# Designing a minibinder for a tail assembly chaperone

The target is the tail assembly chaperone E/41/14-like protein from Pseudomonadota.

Target sequence, possibly a single domain: METNMDTQNAFQHTLETPIQRGDQTISSITLRKPSVQTLRGLSLGSLVQMDVDSISKLLPRISSPTLTAGEIAALDPADLLALCAGISNFFLTRAQRESLPG

Starting binder: SLAEMLALQAKILNLLLRIWRRYRAGASKEELAEDKRKLREAIREFKSRFPGNDPGIRKIAKAILKEI

Predicted starting complex, target first:
Amino acid sequence: METNMDTQNAFQHTLETPIQRGDQTISSITLRKPSVQTLRGLSLGSLVQMDVDSISKLLPRISSPTLTAGEIAALDPADLLALCAGISNFFLTRAQRESLPG
Amino acid sequence: SLAEMLALQAKILNLLLRIWRRYRAGASKEELAEDKRKLREAIREFKSRFPGNDPGIRKIAKAILKEI
């Protein structure tokens, strides 16, 4: 079950297209729930709209392993979708998260 | 309200992800039909309730639905 009861604080996603770092292969990304401090300098309005540039700036701050700008730019669209869904879920109430599909 | 918009956008994103994952796992068009219907309804609701806002992934949703 990919449902992680810690979606309040973390979101795990298995990549459709693993990321290659030399001899390393990254096949899984964990996102942490951003704090107010983590969001400093980002446009909340743009993040609400799932603006790709804003998402690309947020991802390095909350991903494990930390994604680079180049890696983010090369993400499979389905992987980007999954990470956007994880970010969006962090801003919901518990009741709203529990009503989500899947 | 902003909170309601975010909730509906999250619903759309999670439906898309569910459809894609099931499609890649071998689900048929018939097996996905209900999820697709729910997705189209959610998108229609978003456009109706929040005109002037366009979730950035709506184009991706159309492409996924066309392919599946």

All structures and outcomes here are computed rather than measured, with each effect judged by comparing predicted interfaces.

1. What happens when the binder has isoleucine in place of Leu17, lysine in place of Arg18 and glutamate in place of Arg24? These first-helix mutations are predicted to diminish binding. Originally, Leu17 rests on target Ala82, Arg18 grazes target Gly102, and Arg24 forms a salt bridge with target Glu16. Glutamate could turn that attraction into repulsion, but the variant has no reliable pose to inspect. The starting sequence remains the working design.

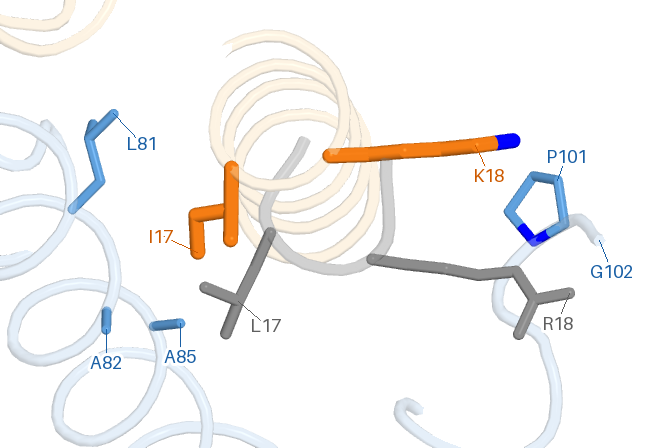
Isoleucine in place of Leu17 and lysine in place of Arg18, with old side chains gray, new ones orange, and target residues including Ala82 and Gly102 blue. Here and below, any dashes link polar atoms that lie close in one sampled model; a bond that most other predictions lack is treated as absent in the text.

2. How does the binder fare with lysine in place of Leu13 and alanine in place of Leu17? The pair is computed to be unfavorable and is dropped. Leu13 lies against target Met50 and Ala85, and Leu17 against target Ala82. The variant cannot be placed with confidence, but adding a charge to this nonpolar patch while shortening a neighbor plausibly spoils the packing.

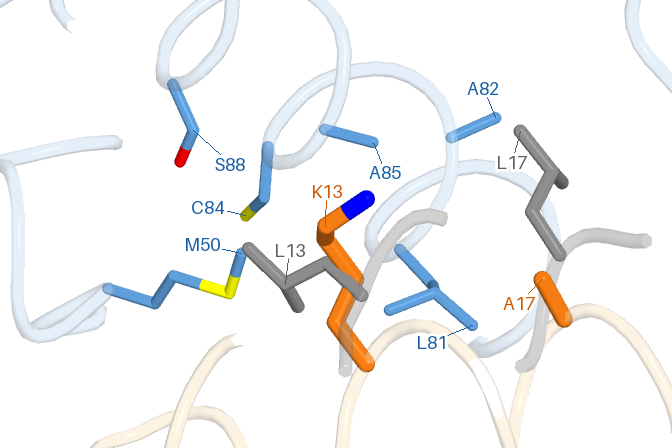
Lysine in place of Leu13 and alanine in place of Leu17, near target Met50, Ala82 and Ala85.

3. What does methionine in place of Ala63 do? It is predicted to boost binding and enters the working design. Alanine at this spot on the binder's third helix makes no consistent contact, whereas methionine reaches target Pro77. The gain probably comes from laying a longer, flexible, nonpolar side chain against the proline ring.

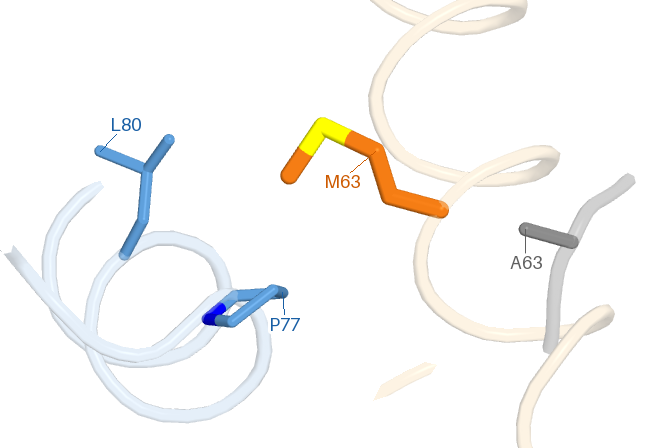
Methionine in place of Ala63 beside target Pro77 and Leu80, with the old binder overlaid on the new pose.

4. What about methionine in place of Leu2, isoleucine in place of Leu6 and leucine in place of Ile60? The combination is computed to be favorable, and all three carry forward. Binder Met2 settles on target Val48, which leucine only brushed, and Ile6 adds target Ser88 and Leu92 to its Val48 contact. Position 60 trades target Leu81 and Cys84 for Val52 and Leu80. The binder also moves, so its Trp20 gains a hydrogen bond to target Asp76 while its Asn14 loses one to target Asn89. No single mutation can take the credit.

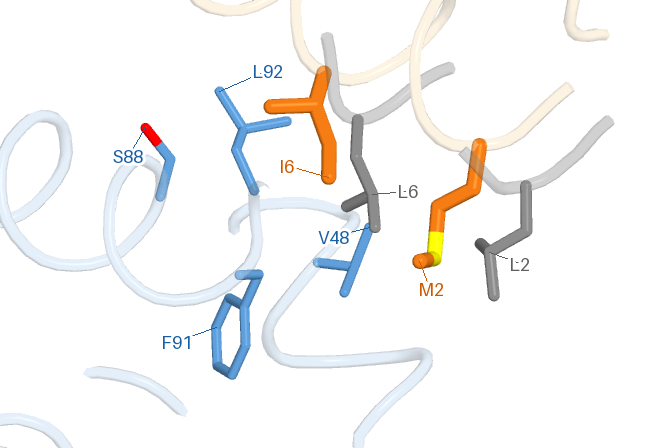
Isoleucine in place of Leu6 and methionine in place of Leu2, with target Val48, Ser88 and Leu92.

5. What follows from isoleucine in place of Gln9, valine in place of Leu13 and glutamine in place of Asn53? Binding is predicted to diminish, so the working design stands. Isoleucine touches target Gln49 but cannot reproduce Gln9's hydrogen bond to the backbone of target Val48. Valine keeps target Ala85 but loses Met50 and Cys84. Position 53 still hydrogen-bonds to target Gln49 in the shifted pose, making the other two mutations the likelier causes.

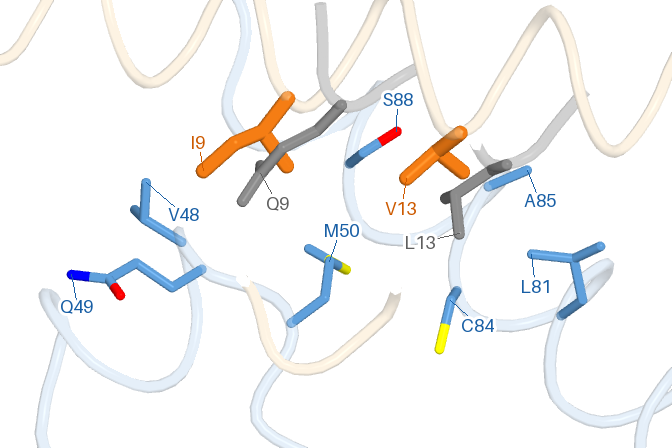
Valine in place of Leu13 and isoleucine in place of Gln9, near target Val48, Gln49, Met50 and Ala85.

6. Does lysine in place of Arg24 make a difference? It is computed to be unfavorable here and is set aside. In the working design's present pose, Arg24 forms a salt bridge with target Asp76. Lysine keeps the charge but finds no stable partner, and the binder shifts, breaking its Trp20 hydrogen bond to the same aspartate. This pose may depend on arginine's longer reach.

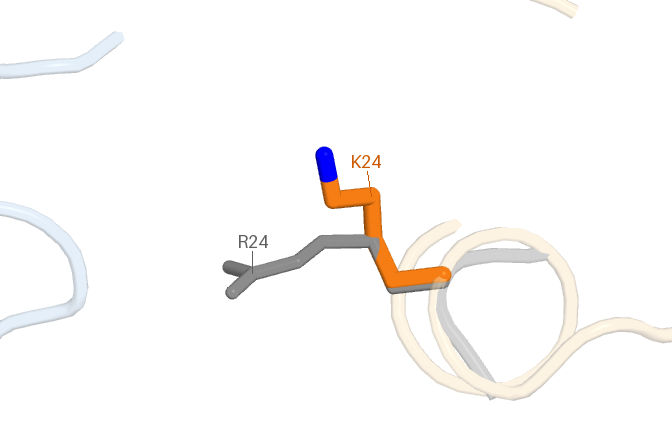
Lysine in place of Arg24, with the old binder overlaid on the new pose and no target residue near enough to draw.

7. How do threonine in place of Ile6, tyrosine in place of Arg21 and leucine in place of Gly56 work out? Together they are predicted to diminish binding, and none is kept. Threonine only skims the largely nonpolar patch that Ile6 covered. Tyrosine exchanges a salt bridge with target Glu16 for contacts with target Glu2 and Thr3, while leucine reaches target Met50 and Val52. The pose changes, and the new contacts apparently fail to repay the losses.

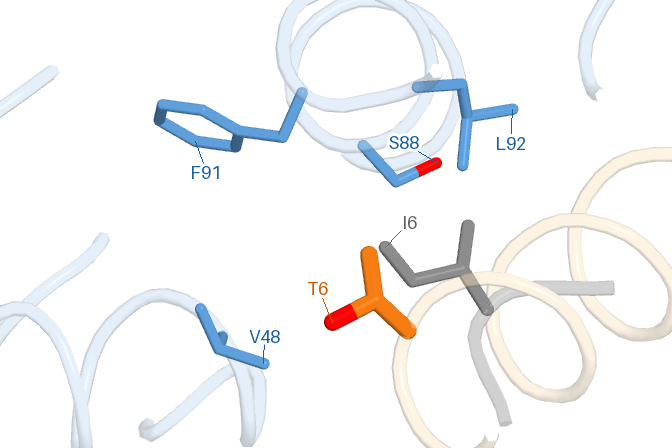
Threonine in place of Ile6, among target Val48, Ser88, Phe91 and Leu92.

8. What is the effect of alanine in place of Leu16, methionine in place of Leu17 and glutamate in place of Ile57? The set is computed to be strongly unfavorable and is discarded. The two leucines had covered target Leu81 and Ala78, while Ile57 lightly touched target Gln49 and Met50. No dependable pose emerges, so lost hydrophobic packing and a poorly accommodated charge are only possible explanations.

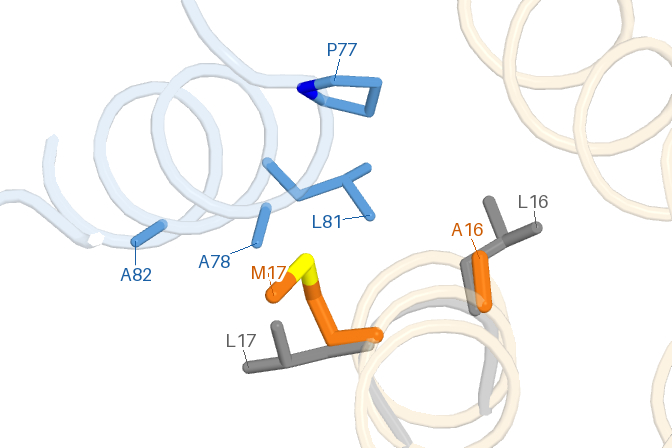
Methionine in place of Leu17 and alanine in place of Leu16, overlaid on the earlier pose near target Ala78 and Leu81.

9. What comes of glycine in place of Arg24, glutamine in place of Asn53 and tyrosine in place of Ile64? This variant is predicted to diminish binding sharply and goes no further. Its placement on the target is uncertain. Glycine cannot form Arg24's salt bridge and tends to loosen helices, while tyrosine may be too bulky where Ile64 met target Pro77 and Leu81. The fate of Asn53's hydrogen bond to target Gln49 is unknown.

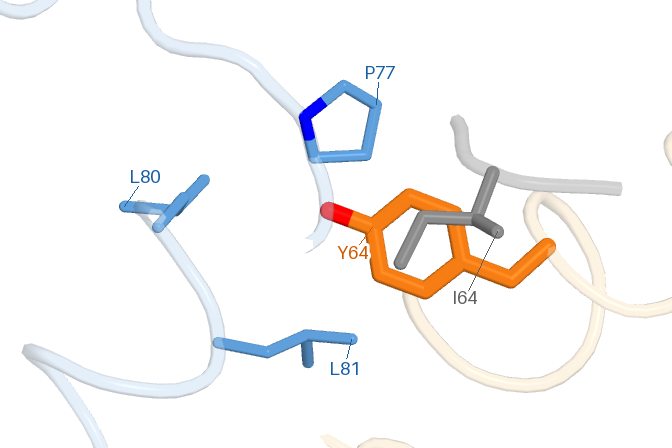
Tyrosine in place of Ile64, beside target Pro77, Leu80 and Leu81.

10. Does methionine in place of Leu16 change anything? The mutation is computed to be unfavorable, so leucine stays. Both side chains lie on target Leu81, but the binder repositions: its Trp20 loses target Asp76 and Pro77, while its Ala10 gains target Leu92. With gains as well as losses, the contacts do not clearly explain the result.

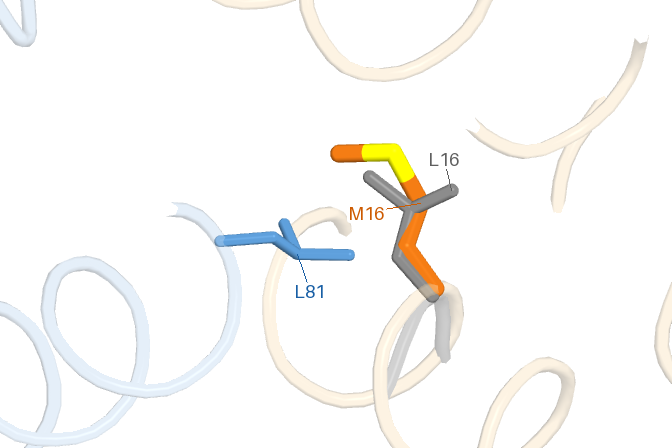
Methionine in place of Leu16 at target Leu81, with the old binder overlaid on the new pose.

11. What if the binder carries phenylalanine in place of Met5 and aspartate in place of Asn53? Predicted binding diminishes, and neither is adopted. Phenylalanine leans on target Val48 and Gln49, where methionine scarcely reached Val48. Aspartate keeps the hydrogen bond to target Gln49 but loses the packing against it. The pose also shifts, separating binder Ile6 from target Leu92, so the ring's extra contact may be offset elsewhere.

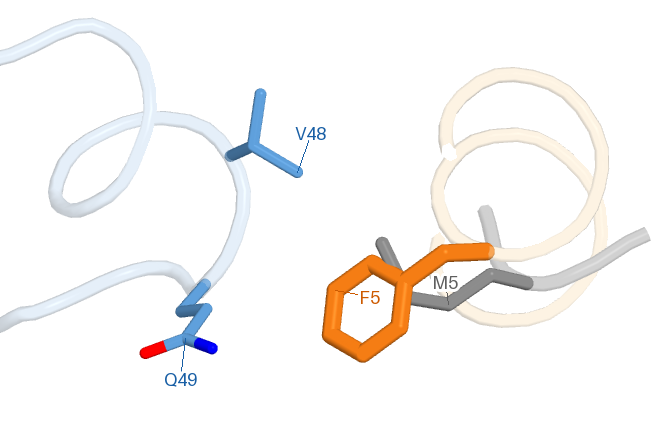
Phenylalanine in place of Met5, next to target Val48 and Gln49.

12. How does a variant fare with histidine in place of Tyr23, lysine in place of Asn53 and glutamine in place of Glu67? It is predicted to boost binding greatly and becomes the working design. Lysine lies against target Gln49 without asparagine's hydrogen bond, and positions 23 and 67 have no lasting target contact before or after. As the binder resettles, its Met5 and Gln9 meet target Val48, and Gln9 hydrogen-bonds to target Ser88, though some other contacts lapse. The benefit may come from this new pose, since the mutated residues' own contacts do not explain it.

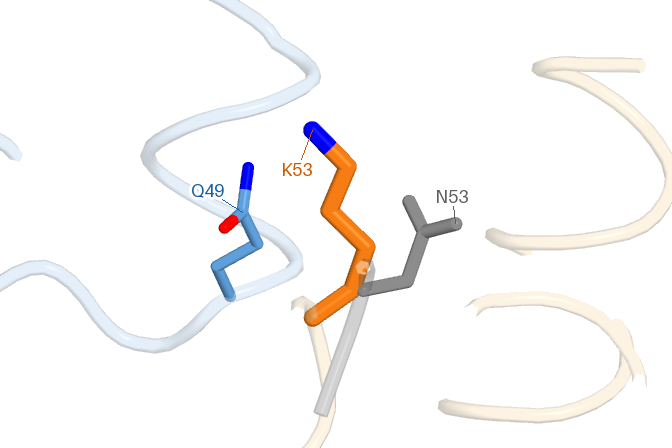
Lysine in place of Asn53, beside target Gln49.

13. What results from phenylalanine in place of Leu13, asparagine in place of Arg18 and valine in place of Ile57? The trio is computed to be highly unfavorable and is left behind. Phenylalanine retains target Met50, Leu81 and Cys84 but loses Ala85. Asparagine gives up target Gly102, and position 57 remains marginal. The larger ring may force the accompanying shift, in which binder Gln9 loses its hydrogen bond to target Ser88.

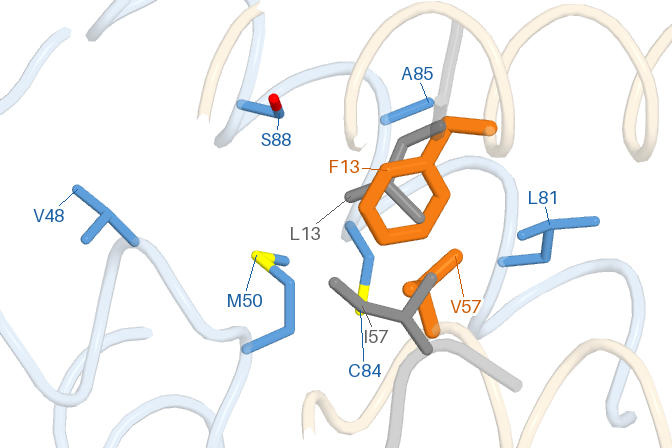
Phenylalanine in place of Leu13 and valine in place of Ile57, with target Met50, Leu81, Cys84 and Ala85.

14. What do leucine in place of Arg18 and glutamine in place of Ile64 bring? They are predicted to diminish binding substantially, leaving the working design unchanged. Leucine preserves the contact with target Gly102. Glutamine, however, touches only Leu81 of the target's Pro77, Ala78 and Leu81 patch, suggesting that a polar amide suits this surface poorly. The bond between binder Gln9 and target Ser88 also disappears.

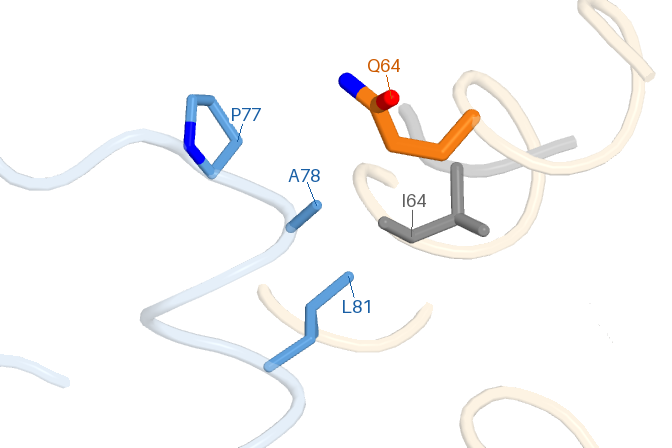
Glutamine in place of Ile64, near target Pro77, Ala78 and Leu81.

15. How does arginine in place of Lys53 compare? It is computed to be very unfavorable, so lysine is retained. Arginine hardly reaches target Gln49, where lysine sat closely. Elsewhere, binder Met5 loses target Val48, Gln9 loses target Ser88, and Leu13 loses target Leu81. Since both side chains are positive, shape seems to matter here beyond charge.

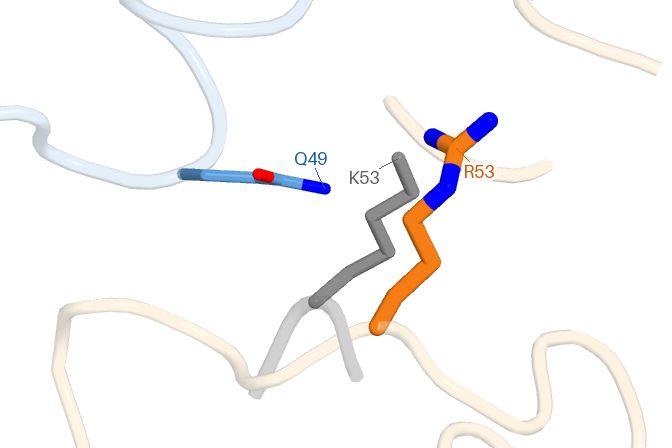
Arginine in place of Lys53, beside target Gln49.

16. What happens with phenylalanine in place of Ala7 and lysine in place of Arg24? The pair is predicted to boost binding, and both join the working design. Alanine only grazed target Leu92 and Gln96, whereas the ring packs against both and against target Leu100. Position 24 now pairs with target Glu16, and lysine preserves that salt bridge, unlike the one to Asp76 in variant 6. Phenylalanine is the likelier source of the gain, though it is not tested alone.

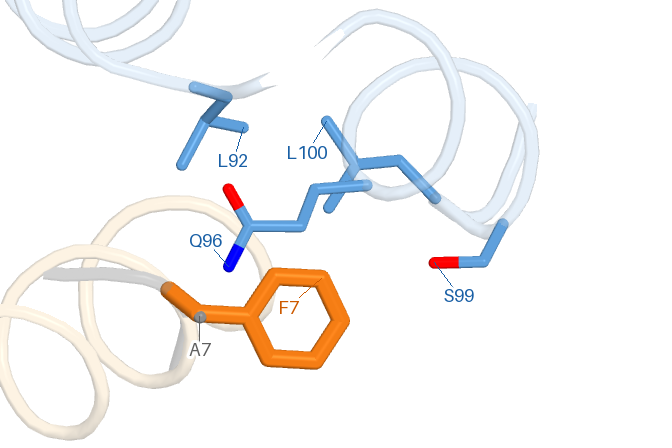
Phenylalanine in place of Ala7, with target Leu92, Gln96, Ser99 and Leu100.

17. What about glutamine in place of Leu13 and phenylalanine in place of Leu17? This variant is computed to be strongly unfavorable and is not kept. Glutamine hydrogen-bonds to target Ser88 and the backbone of target Val48, but surrenders leucine's packing with target Met50, Leu81 and Cys84. Phenylalanine keeps target Leu81 and Ala82 and adds target Thr3, Met5 and His13. Binder Gln9 loses its own bond to Ser88. The new contacts probably cannot replace the hydrophobic center of the interface.

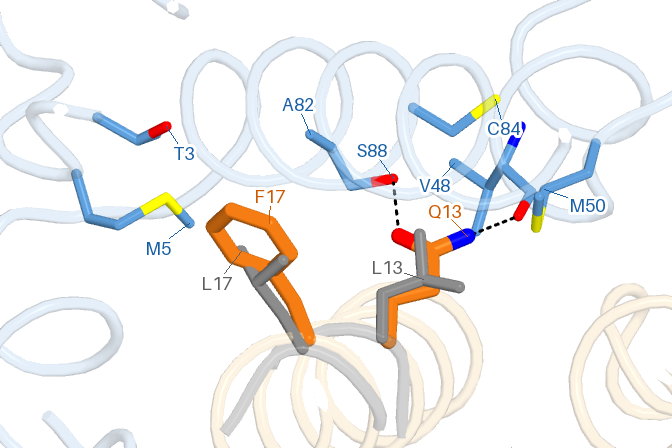
Glutamine in place of Leu13 and phenylalanine in place of Leu17, near target Thr3, Val48, Met50, Ala82 and Ser88.

The best design overall is variant 16, which has a confidently modelled interface and is predicted to bind far better than the start. It carries the mutated residues Met2, Ile6, Phe7, His23, Lys24, Lys53, Leu60, Met63 and Gln67.

Final binder: SMAEMIFLQAKILNLLLRIWRRHKAGASKEELAEDKRKLREAIREFKSRFPGKDPGIRKLAKMILKQI

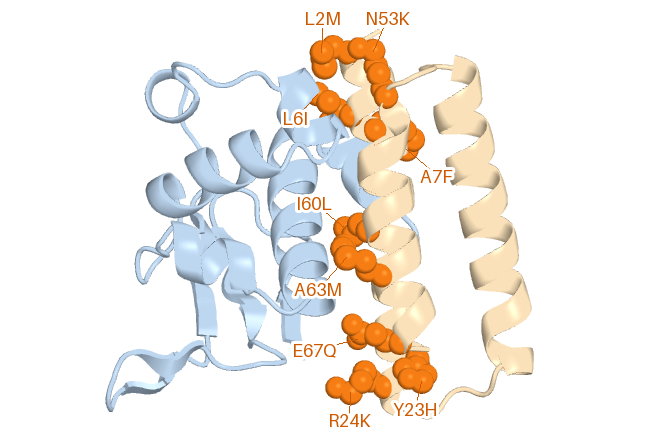
The final complex, with the target pale blue, the binder pale orange and side chains that differ from the start as orange spheres.

The predictions favor a binder with a hydrophobic stripe along its first helix. At the center, Leu13 covers target Met50, Leu81, Cys84 and Ala85, supported by Leu16 and Leu17 on target Leu81 and Ala82. Nonpolar Met2, Met5 and Ile6 cover the target's Leu44 to Val48 stretch, and aromatic Phe7 reaches target Leu92 and Leu100. From the third helix, Leu60, Met63 and Ile64 supply nonpolar bulk around target Pro77 and Leu81, while Lys53 lies against target Gln49.

Polar partners border this stripe. Binder Gln9 hydrogen-bonds to target Ser88 and the Val48 backbone, Asn14 to target Asn89, and Arg21 to target Thr3. Binder Trp20 and a positive residue at position 24 both engage target Glu16.

The predictions argue against replacing the binder's Leu13, Leu17 or Ile64, or removing the positive charge at position 24, although that evidence comes from combined mutations. They also discourage treating similar side chains as interchangeable: methionine at position 16 and arginine at position 53 are each computed to be unfavorable alone, and lysine's fit at position 24 appears to depend on the pose.